A nanobody against an OmpR/PhoB-type domain

The starting design is a 116-residue nanobody that sits against the N-terminal strands of its target, reaching a helix and the loop that follows it. The target is an OmpR/PhoB-type domain-containing protein from Erysipelotrichaceae, and the sequence used may be just one domain of it. All structures here are predictions, and every effect on binding is computed from them rather than measured.

Target sequence: MNQNLENAIVLQDGLFYDPDLEEIVFNEKKLPLTFSQQKVVRTLLDQKGAVVNRKALMQELWQTDTYISEGSLTTCVSRLRSRLKNLGMPDPIRTKKGIGYYIP

Starting nanobody: QVQLQESGGGLVQPGGSLRLSCAASGDISNYLQVGWYRQSPGKQRELVATIAGNGGTYHVYSVKGRFTISRENAKNAWYLQMNSLKPEDTGVYYCHAVLSLSRHSWGQGTQVTVSS

Backbone model:
């Protein structure tokens, strides 16, 4: 296995987040994250499995140079999930209906 | 910075057991995850096992059923119970901690040698 995963975070069986390259890795497949997707993943991981409600997540993202509205948050997560699916990767993000998101 | 110290490595016959320990200098209860890596001769360092803050574990396929990771937050420590050891398990074992996405720590490594 020729992967530079020394700083990677295990998300679930065989699925990693590489914070140095801002990529999701599954087996040898790599998914580079967009800036908004990086912020979502980092924010959810920093809360260590706790649900991050939508308003708190948007507040965390608001401090970037990129504006994130409520609709943009939903689109960002949906696009990430579609990209994962298209590459045959598991989805590490869970939805708490009516509340927000988390990475267990 | 948190300091990590491995112990429990050594020389063992095939089929034997070892228990590795990692002691952290700080409170580990809020770490994102802790784990063990190893580097075998001629190979890159590879993941062996992790245990997340929520207690979820992951073991690579080659060690499933033989190795068990556990953690004791009250002692700021985690462990790797290694049973049914094989010569291919020989290598330097490193404990690893992810305190946050930007804060990682590694131990210095402990040698495990399984001689046939």
């Amino acid at each position: 296995m020729n992967q530079n995963l020394e700083n990677a975070i295990v998300l679930q069986d065989g699925l990693f987040y590489d914070p140095d390259l801002e990529e999701i890795v599954f087996n040898e497949k790599k998914l580079p994250l967009t800036f908004s997707q990086q912020k979502v993943v980092r924010t959810l991981l920093d809360q260590k499995g706790a649900v991050v409600n939508r308003k708190a997540l948007m507040q965390e993202l608001w401090q970037t140079d990129t504006y994130i509205s409520e609709g943009s948050l939903t689109t960002c997560v949906s696009r990430l999930r579609s990209r994962l699916k298209n590459l045959g990767m598991p989805d590490p993000i869970r939805t708490k209906k009516g509340i927000g998101y988390y990475i267990p | 910075q948190v300091q990590l110290q491995e112990s429990g490595g050594g020389l063992v016959q095939p089929g034997g057991s070892l228990r590795l320990s990692c002691a952290a200098s700080g409170d580990i209860s809020n770490y994102l995850q802790v784990g063990w890596y190893r580097q075998s001769p001629g190979k890159q360092r590879e993941l062996v096992a992790t245990i997340a803050g929520n207690g979820g574990t992951y073991h690579v396929y080659s060690v499933k059923g033989r190795f068990t990771i556990s953690r004791e937050n009250a002692k700021n420590a985690w462990y790797l119970q290694m049973n049914s050891l094989k010569p291919e398990d020989t290598g330097v074992y490193y404990c690893h901690a992810v305190l946050s996405l930007s804060r990682h720590s590694w131990g210095q490594g402990t040698q495990v040698t399984v001689s046939s």

Numbering runs sequentially along each chain and follows no antibody scheme. In CDR1, the nanobody's N30 and L32 meet target K48, while Q33 lies against target I9 and hydrogen-bonds to the backbone of V10. In CDR2, T50 rests on target V10, and Y58 on V10 and D13. CDR3 puts V98 against target I9, H104 against N7, and L101 among I9, Y17, R42 and L45. The framework joins in, with R45 and W106 at target E6 and L47 on target F16. Every mutation below is in the nanobody and is made on the template, the best design so far.

The first variant is A52→L, in CDR2, where the alanine has no steady contact with the target. The modelled interaction gets much stronger, and this becomes the template. The leucine lies against target P104, and nanobody N54 now touches P104 too and forms a backbone-to-backbone hydrogen bond with target K48. The nanobody gives up R45's salt bridge to E6 and Y58's contact with V10. The larger nonpolar side chain probably fills unused space and seats the loop better.

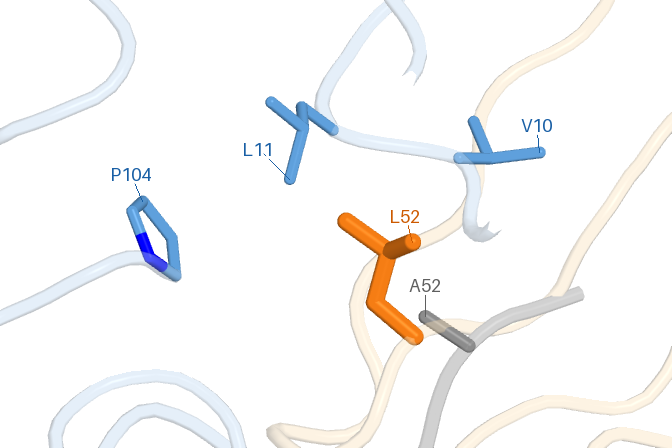
A52→L beside target V10, L11 and P104, with the old side chain gray, the new one orange and the target's residues blue. Each close-up shows one of several predicted models, with close polar atoms joined by dashes; the discussion ignores those that don't recur across predictions.

Next door, G53→Q replaces a glycine that only grazes target K48. The modelled interaction becomes far weaker, and the nanobody can no longer be placed with confidence. With no reliable contacts to read, I can only suggest that the loop needs glycine's small size or backbone freedom here.

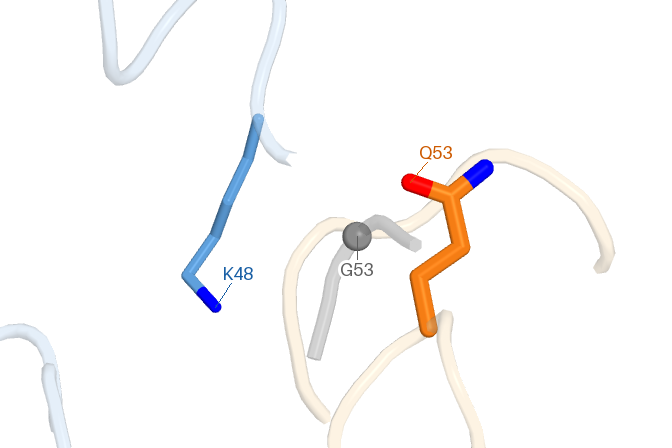
G53→Q, shown with target K48.

L101→Q changes the CDR3 leucine, which in the template nestles among target I9, R42, L45 and D46. This weakens the modelled interaction severely, again leaving no trustworthy pose. Glutamine is similar in size but polar, so the site where strand meets helix likely favors a hydrocarbon side chain.

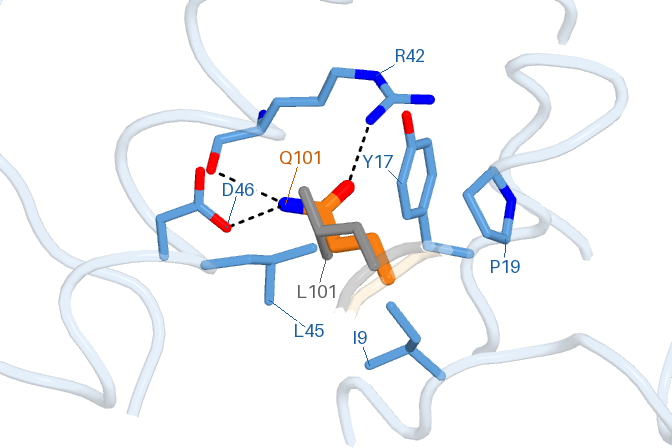
L101→Q among target I9, Y17, P19, R42, L45 and D46.

L101→P puts proline in place of the same leucine, with its contacts to target I9, R42, L45 and D46. The result is a much weaker modelled interaction. Proline reaches only L45. Nanobody S102 gains a hydrogen bond to target R42, but N54 loses its backbone bond to K48 and Y58 comes off Q12. The short, rigid ring probably fails to fill the site and shifts the whole nanobody.

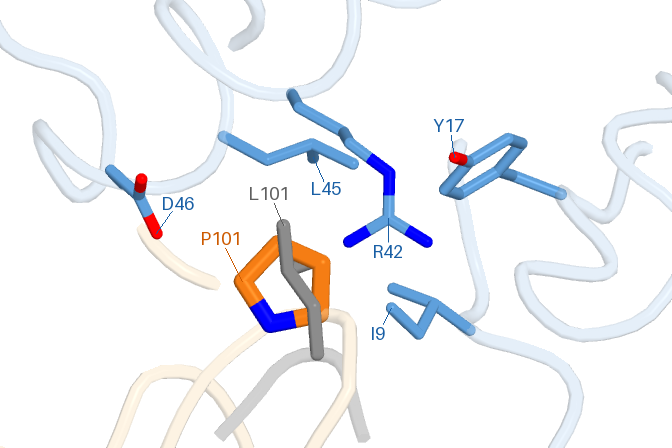
L101→P with target I9, Y17, R42, L45 and D46.

Back in CDR2, G53→K gives a long, positive side chain to the glycine that brushes target K48. The modelled interaction falls off sharply, and no dependable pose emerges. Repulsion from K48 could contribute, but neutral glutamine fared similarly, so crowding or loop shape is the simpler reading.

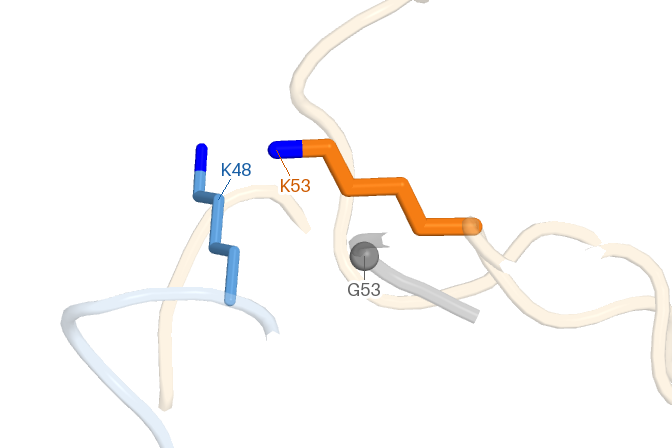
G53→K next to target K48.

N30→S shortens a CDR1 residue whose backbone hydrogen-bonds to target K48. The modelled interaction is essentially unchanged, and the template stays. Serine makes the same bond, as one might expect of a contact through the main chain.

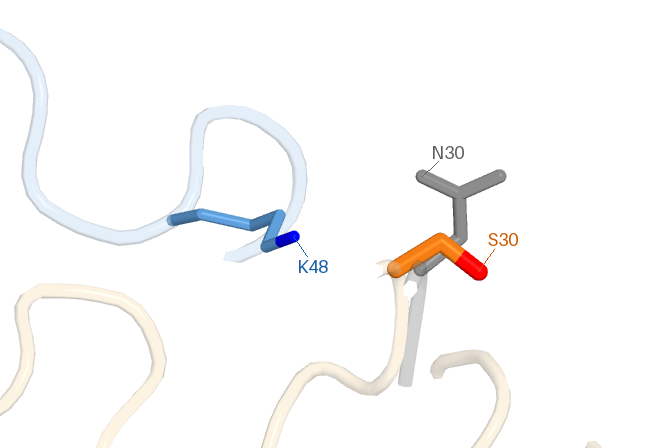
N30→S, drawn with target K48.

N54→G removes a CDR2 side chain that lies on target P104, at a position bonded backbone to backbone with target K48. The modelled interaction gets stronger, and the mutation joins L52 in the template. The P104 contact goes and the backbone bond survives. That bond seems to be what matters, and glycine may let the loop make it with less strain.

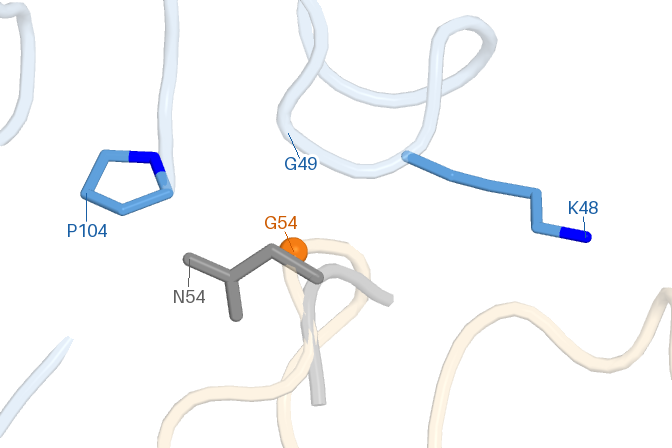
N54→G near target K48, G49 and P104.

G53→Y places an aromatic ring where glycine now skims target K48 and G49. Here the modelled interaction is far weaker. Tyrosine does lie against K48, and nanobody Q33 picks up target I9, but Y58 loses a hydrogen bond to target D13. The added contact apparently cannot repay the disturbance to the loop.

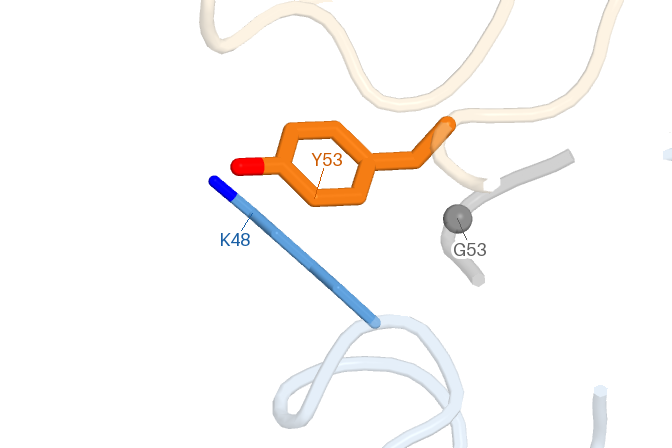
G53→Y alongside target K48.

T50→G strips away the CDR2 threonine side chain that rests on target V10. The modelled interaction weakens. Glycine has no steady contact with the target, so the likely cost is a gap over the valine.

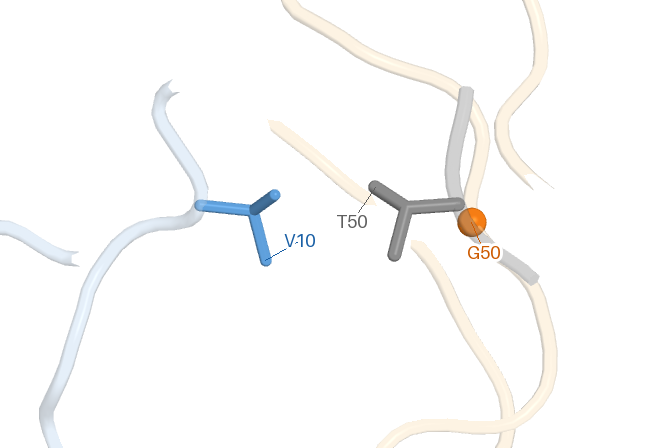
T50→G opposite target V10.

L101→R swaps the leucine lying on target I9, R42 and L45 for a long, charged residue. A large drop in the modelled interaction follows. Arginine touches I9, R42 and D46 and forms a salt bridge with D46, but it leaves L45 and brings its charge close to that of R42. Nanobody Y58 also loses its bond to D13. The ion pair seems a poor trade for leucine's nonpolar fit.

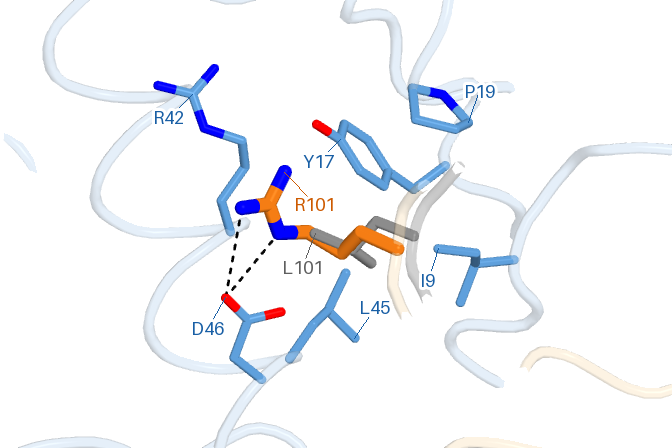
L101→R surrounded by target I9, Y17, P19, R42, L45 and D46.

G53→S adds only a small side chain to the glycine at the edge of target K48 and G49. The modelled interaction gets weaker, though less so than with glutamine, lysine or tyrosine. Serine settles against K48. A penalty that is milder for a small residue suggests tight space, perhaps along with a backbone shape that suits glycine.

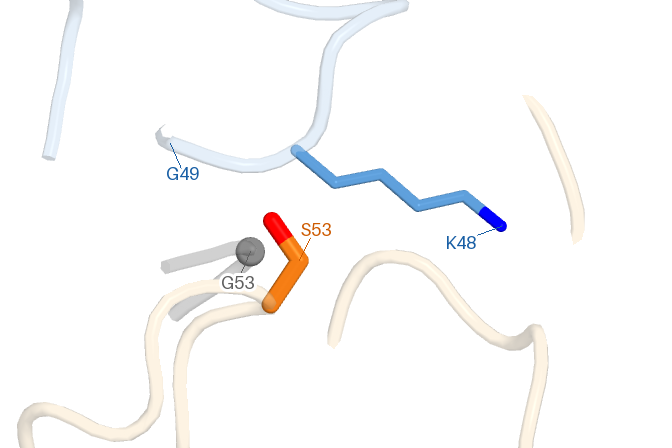
G53→S with target K48 and G49.

N30→A removes the amide from a residue that, in this template, makes only glancing contact with target K48. The modelled interaction holds about level, and the mutation is not kept. Alanine touches K48 just as lightly, so the amide appears to add little.

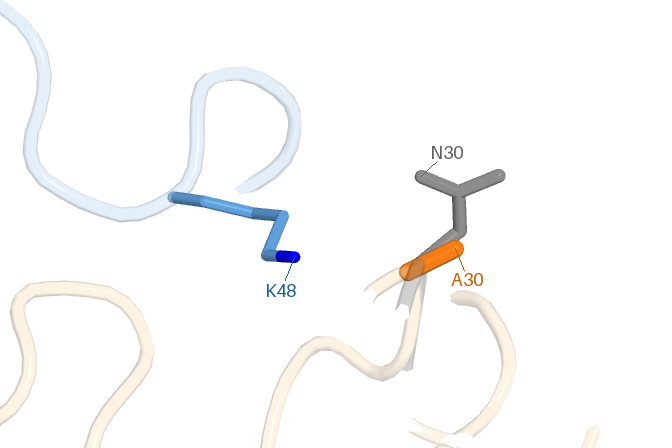
N30→A beside target K48.

Q33→L alters the CDR1 glutamine that lies on target V10 and hydrogen-bonds to its backbone. The modelled interaction is greatly weakened, and the variant has no reliable pose. Leucine cannot make that bond, and it may bury a polar group of the target's strand without a partner.

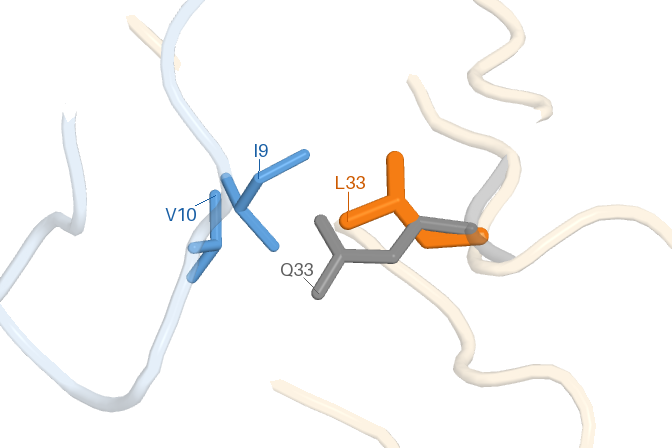
Q33→L near target I9 and V10, with the variant laid onto the earlier design's pose.

G54→R puts a large side chain on the glycine whose backbone pairs with that of target K48. This makes the modelled interaction much weaker. Arginine spreads over target K48, G49 and A50 and hydrogen-bonds to the backbone of G49, but the K48 pairing is gone, as is nanobody Y58's bond to D13. Since glycine also outdid asparagine, close approach of the main chain probably counts for more than side-chain contact.

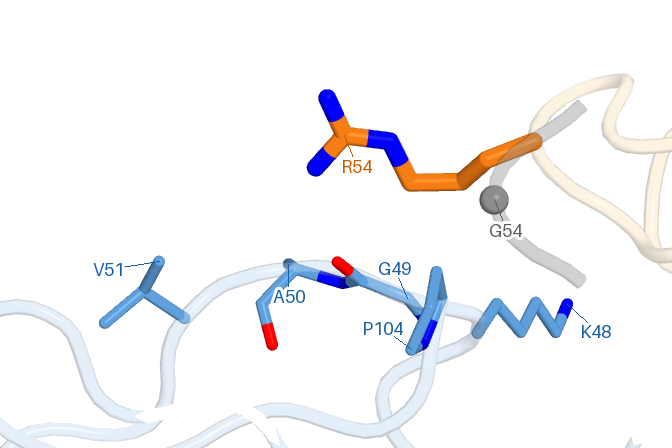
G54→R with target K48, G49, A50, V51 and P104.

S29→R changes a CDR1 serine that makes a backbone hydrogen bond to target K48. There is no appreciable change in the modelled interaction, so the template keeps serine. Arginine hardly reaches K48, and the position looks peripheral. Nanobody Y58's bond to D13 disappears here too, which suggests that losing it does not by itself explain the earlier declines.

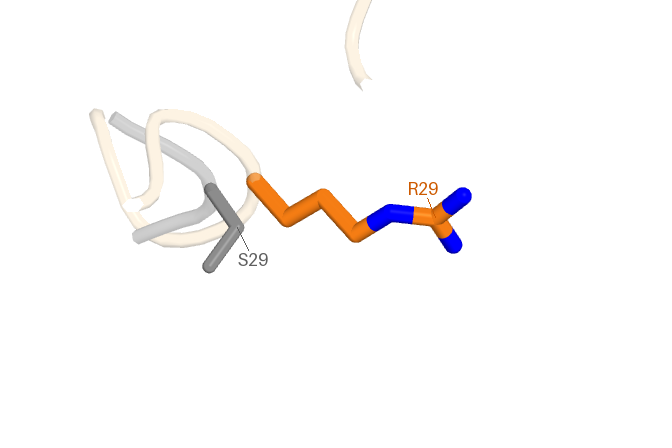
S29→R, with no target residue close enough to be drawn.

Y58→L replaces that CDR2 tyrosine, which both lies against target D13 and hydrogen-bonds to it. The modelled interaction strengthens, and L58 is carried forward with L52 and G54. Leucine contacts target Q12 and D13. In the nearby framework, V60 now touches D13 and Y61 makes a backbone hydrogen bond to it. The smaller side chain plausibly lets this stretch of the nanobody move closer.

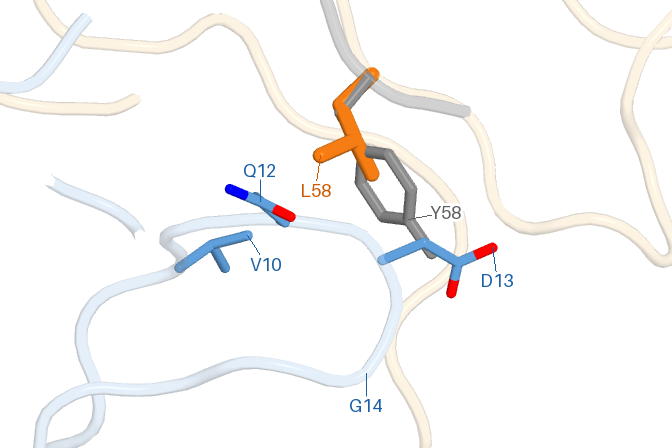
Y58→L among target V10, Q12, D13 and G14.

L101→P returns on this template, where the leucine touches target I9, R42, L45 and D46. Once more the modelled interaction is far weaker. This time proline keeps only I9. In both backgrounds, it seems too short to span strand and helix as leucine does.

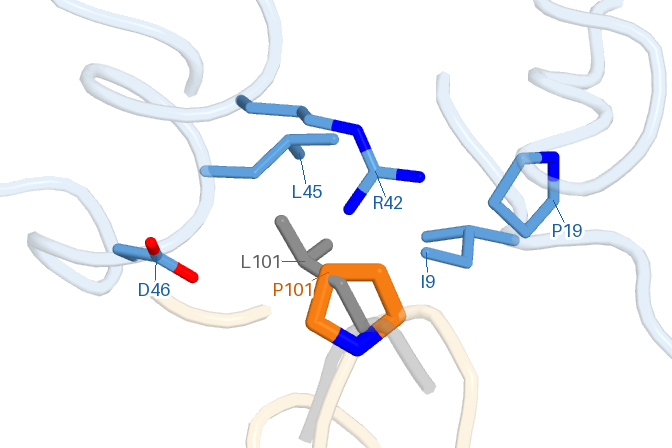
L101→P shown with target I9, P19, R42, L45 and D46.

N30→E introduces a negative charge where asparagine now hydrogen-bonds to target K48 through both backbone and side chain. The modelled interaction stays much the same, and asparagine is retained. Glutamate keeps the backbone bond and forms a salt bridge with K48. An ion pair that is probably exposed to water may gain little, in keeping with this position's indifference to serine and alanine.

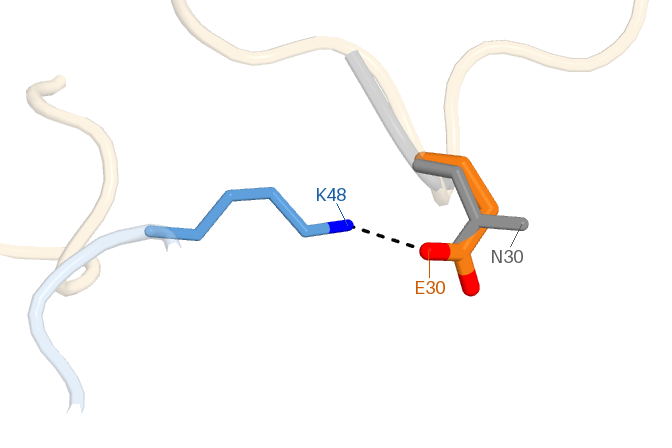
N30→E facing target K48.

T50→F sets a large ring in place of the threonine on target V10. The modelled interaction comes out weaker, and the template stands. Phenylalanine still lies on V10, so the contacts alone do not explain the loss. Taken with the glycine result, it suggests a space suited to a modest side chain.

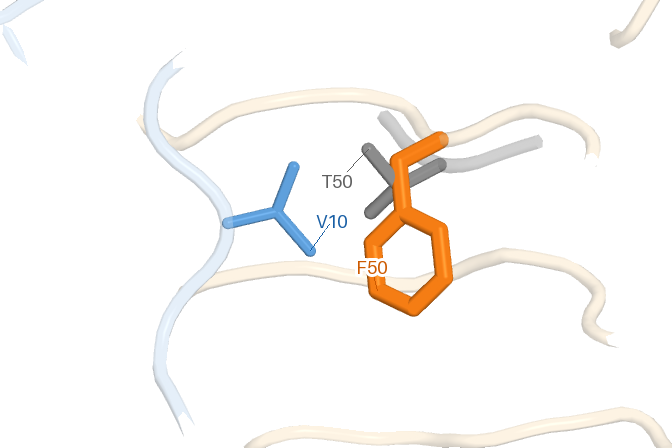
T50→F against target V10.

The best design overall carries A52→L, N54→G and Y58→L, all in CDR2. Its modelled interaction is much stronger than that of the starting design, and its interface is predicted with confidence. In this model, L52 rests on target V10.

Final nanobody: QVQLQESGGGLVQPGGSLRLSCAASGDISNYLQVGWYRQSPGKQRELVATILGGGGTLHVYSVKGRFTISRENAKNAWYLQMNSLKPEDTGVYYCHAVLSLSRHSWGQGTQVTVSS

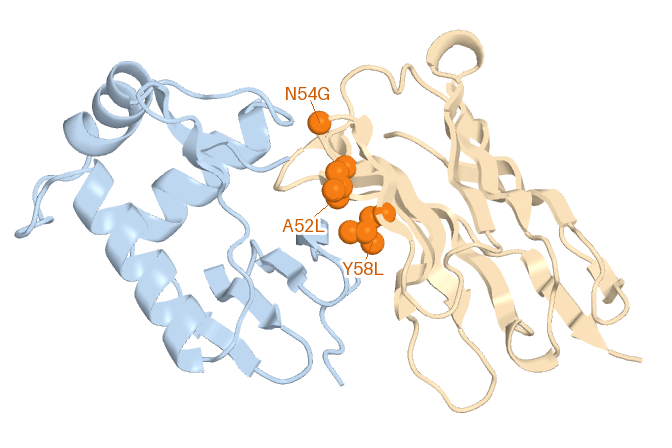
The whole final complex, with the target pale blue, the nanobody pale orange and the side chains that differ from the start as orange spheres.

The predictions favor a binder that covers the target's strand at I9 and V10 with well-fitted, mostly nonpolar side chains, while satisfying its backbone. On the nanobody, that means leucine at 101 bridging I9 and the helix at R42, L45 and D46, leucine at 52 and a modest threonine at 50 over V10, and glutamine at 33 to hydrogen-bond to the main chain. Near target Q12 and D13, leucine at 58 does better than tyrosine. Beside target K48 and G49, the models prefer glycine at both 53 and 54, whereas positions 29 and 30 tolerate the changes tried.

The predictions argue against polar, charged or proline replacements at 101, added side chains at 53 and 54, losing the hydrogen bond at 33, and either emptying or overfilling position 50. Neither new salt bridge, to target D46 or K48, improves the modelled interaction, so fit and backbone hydrogen bonding look more useful here than added charge.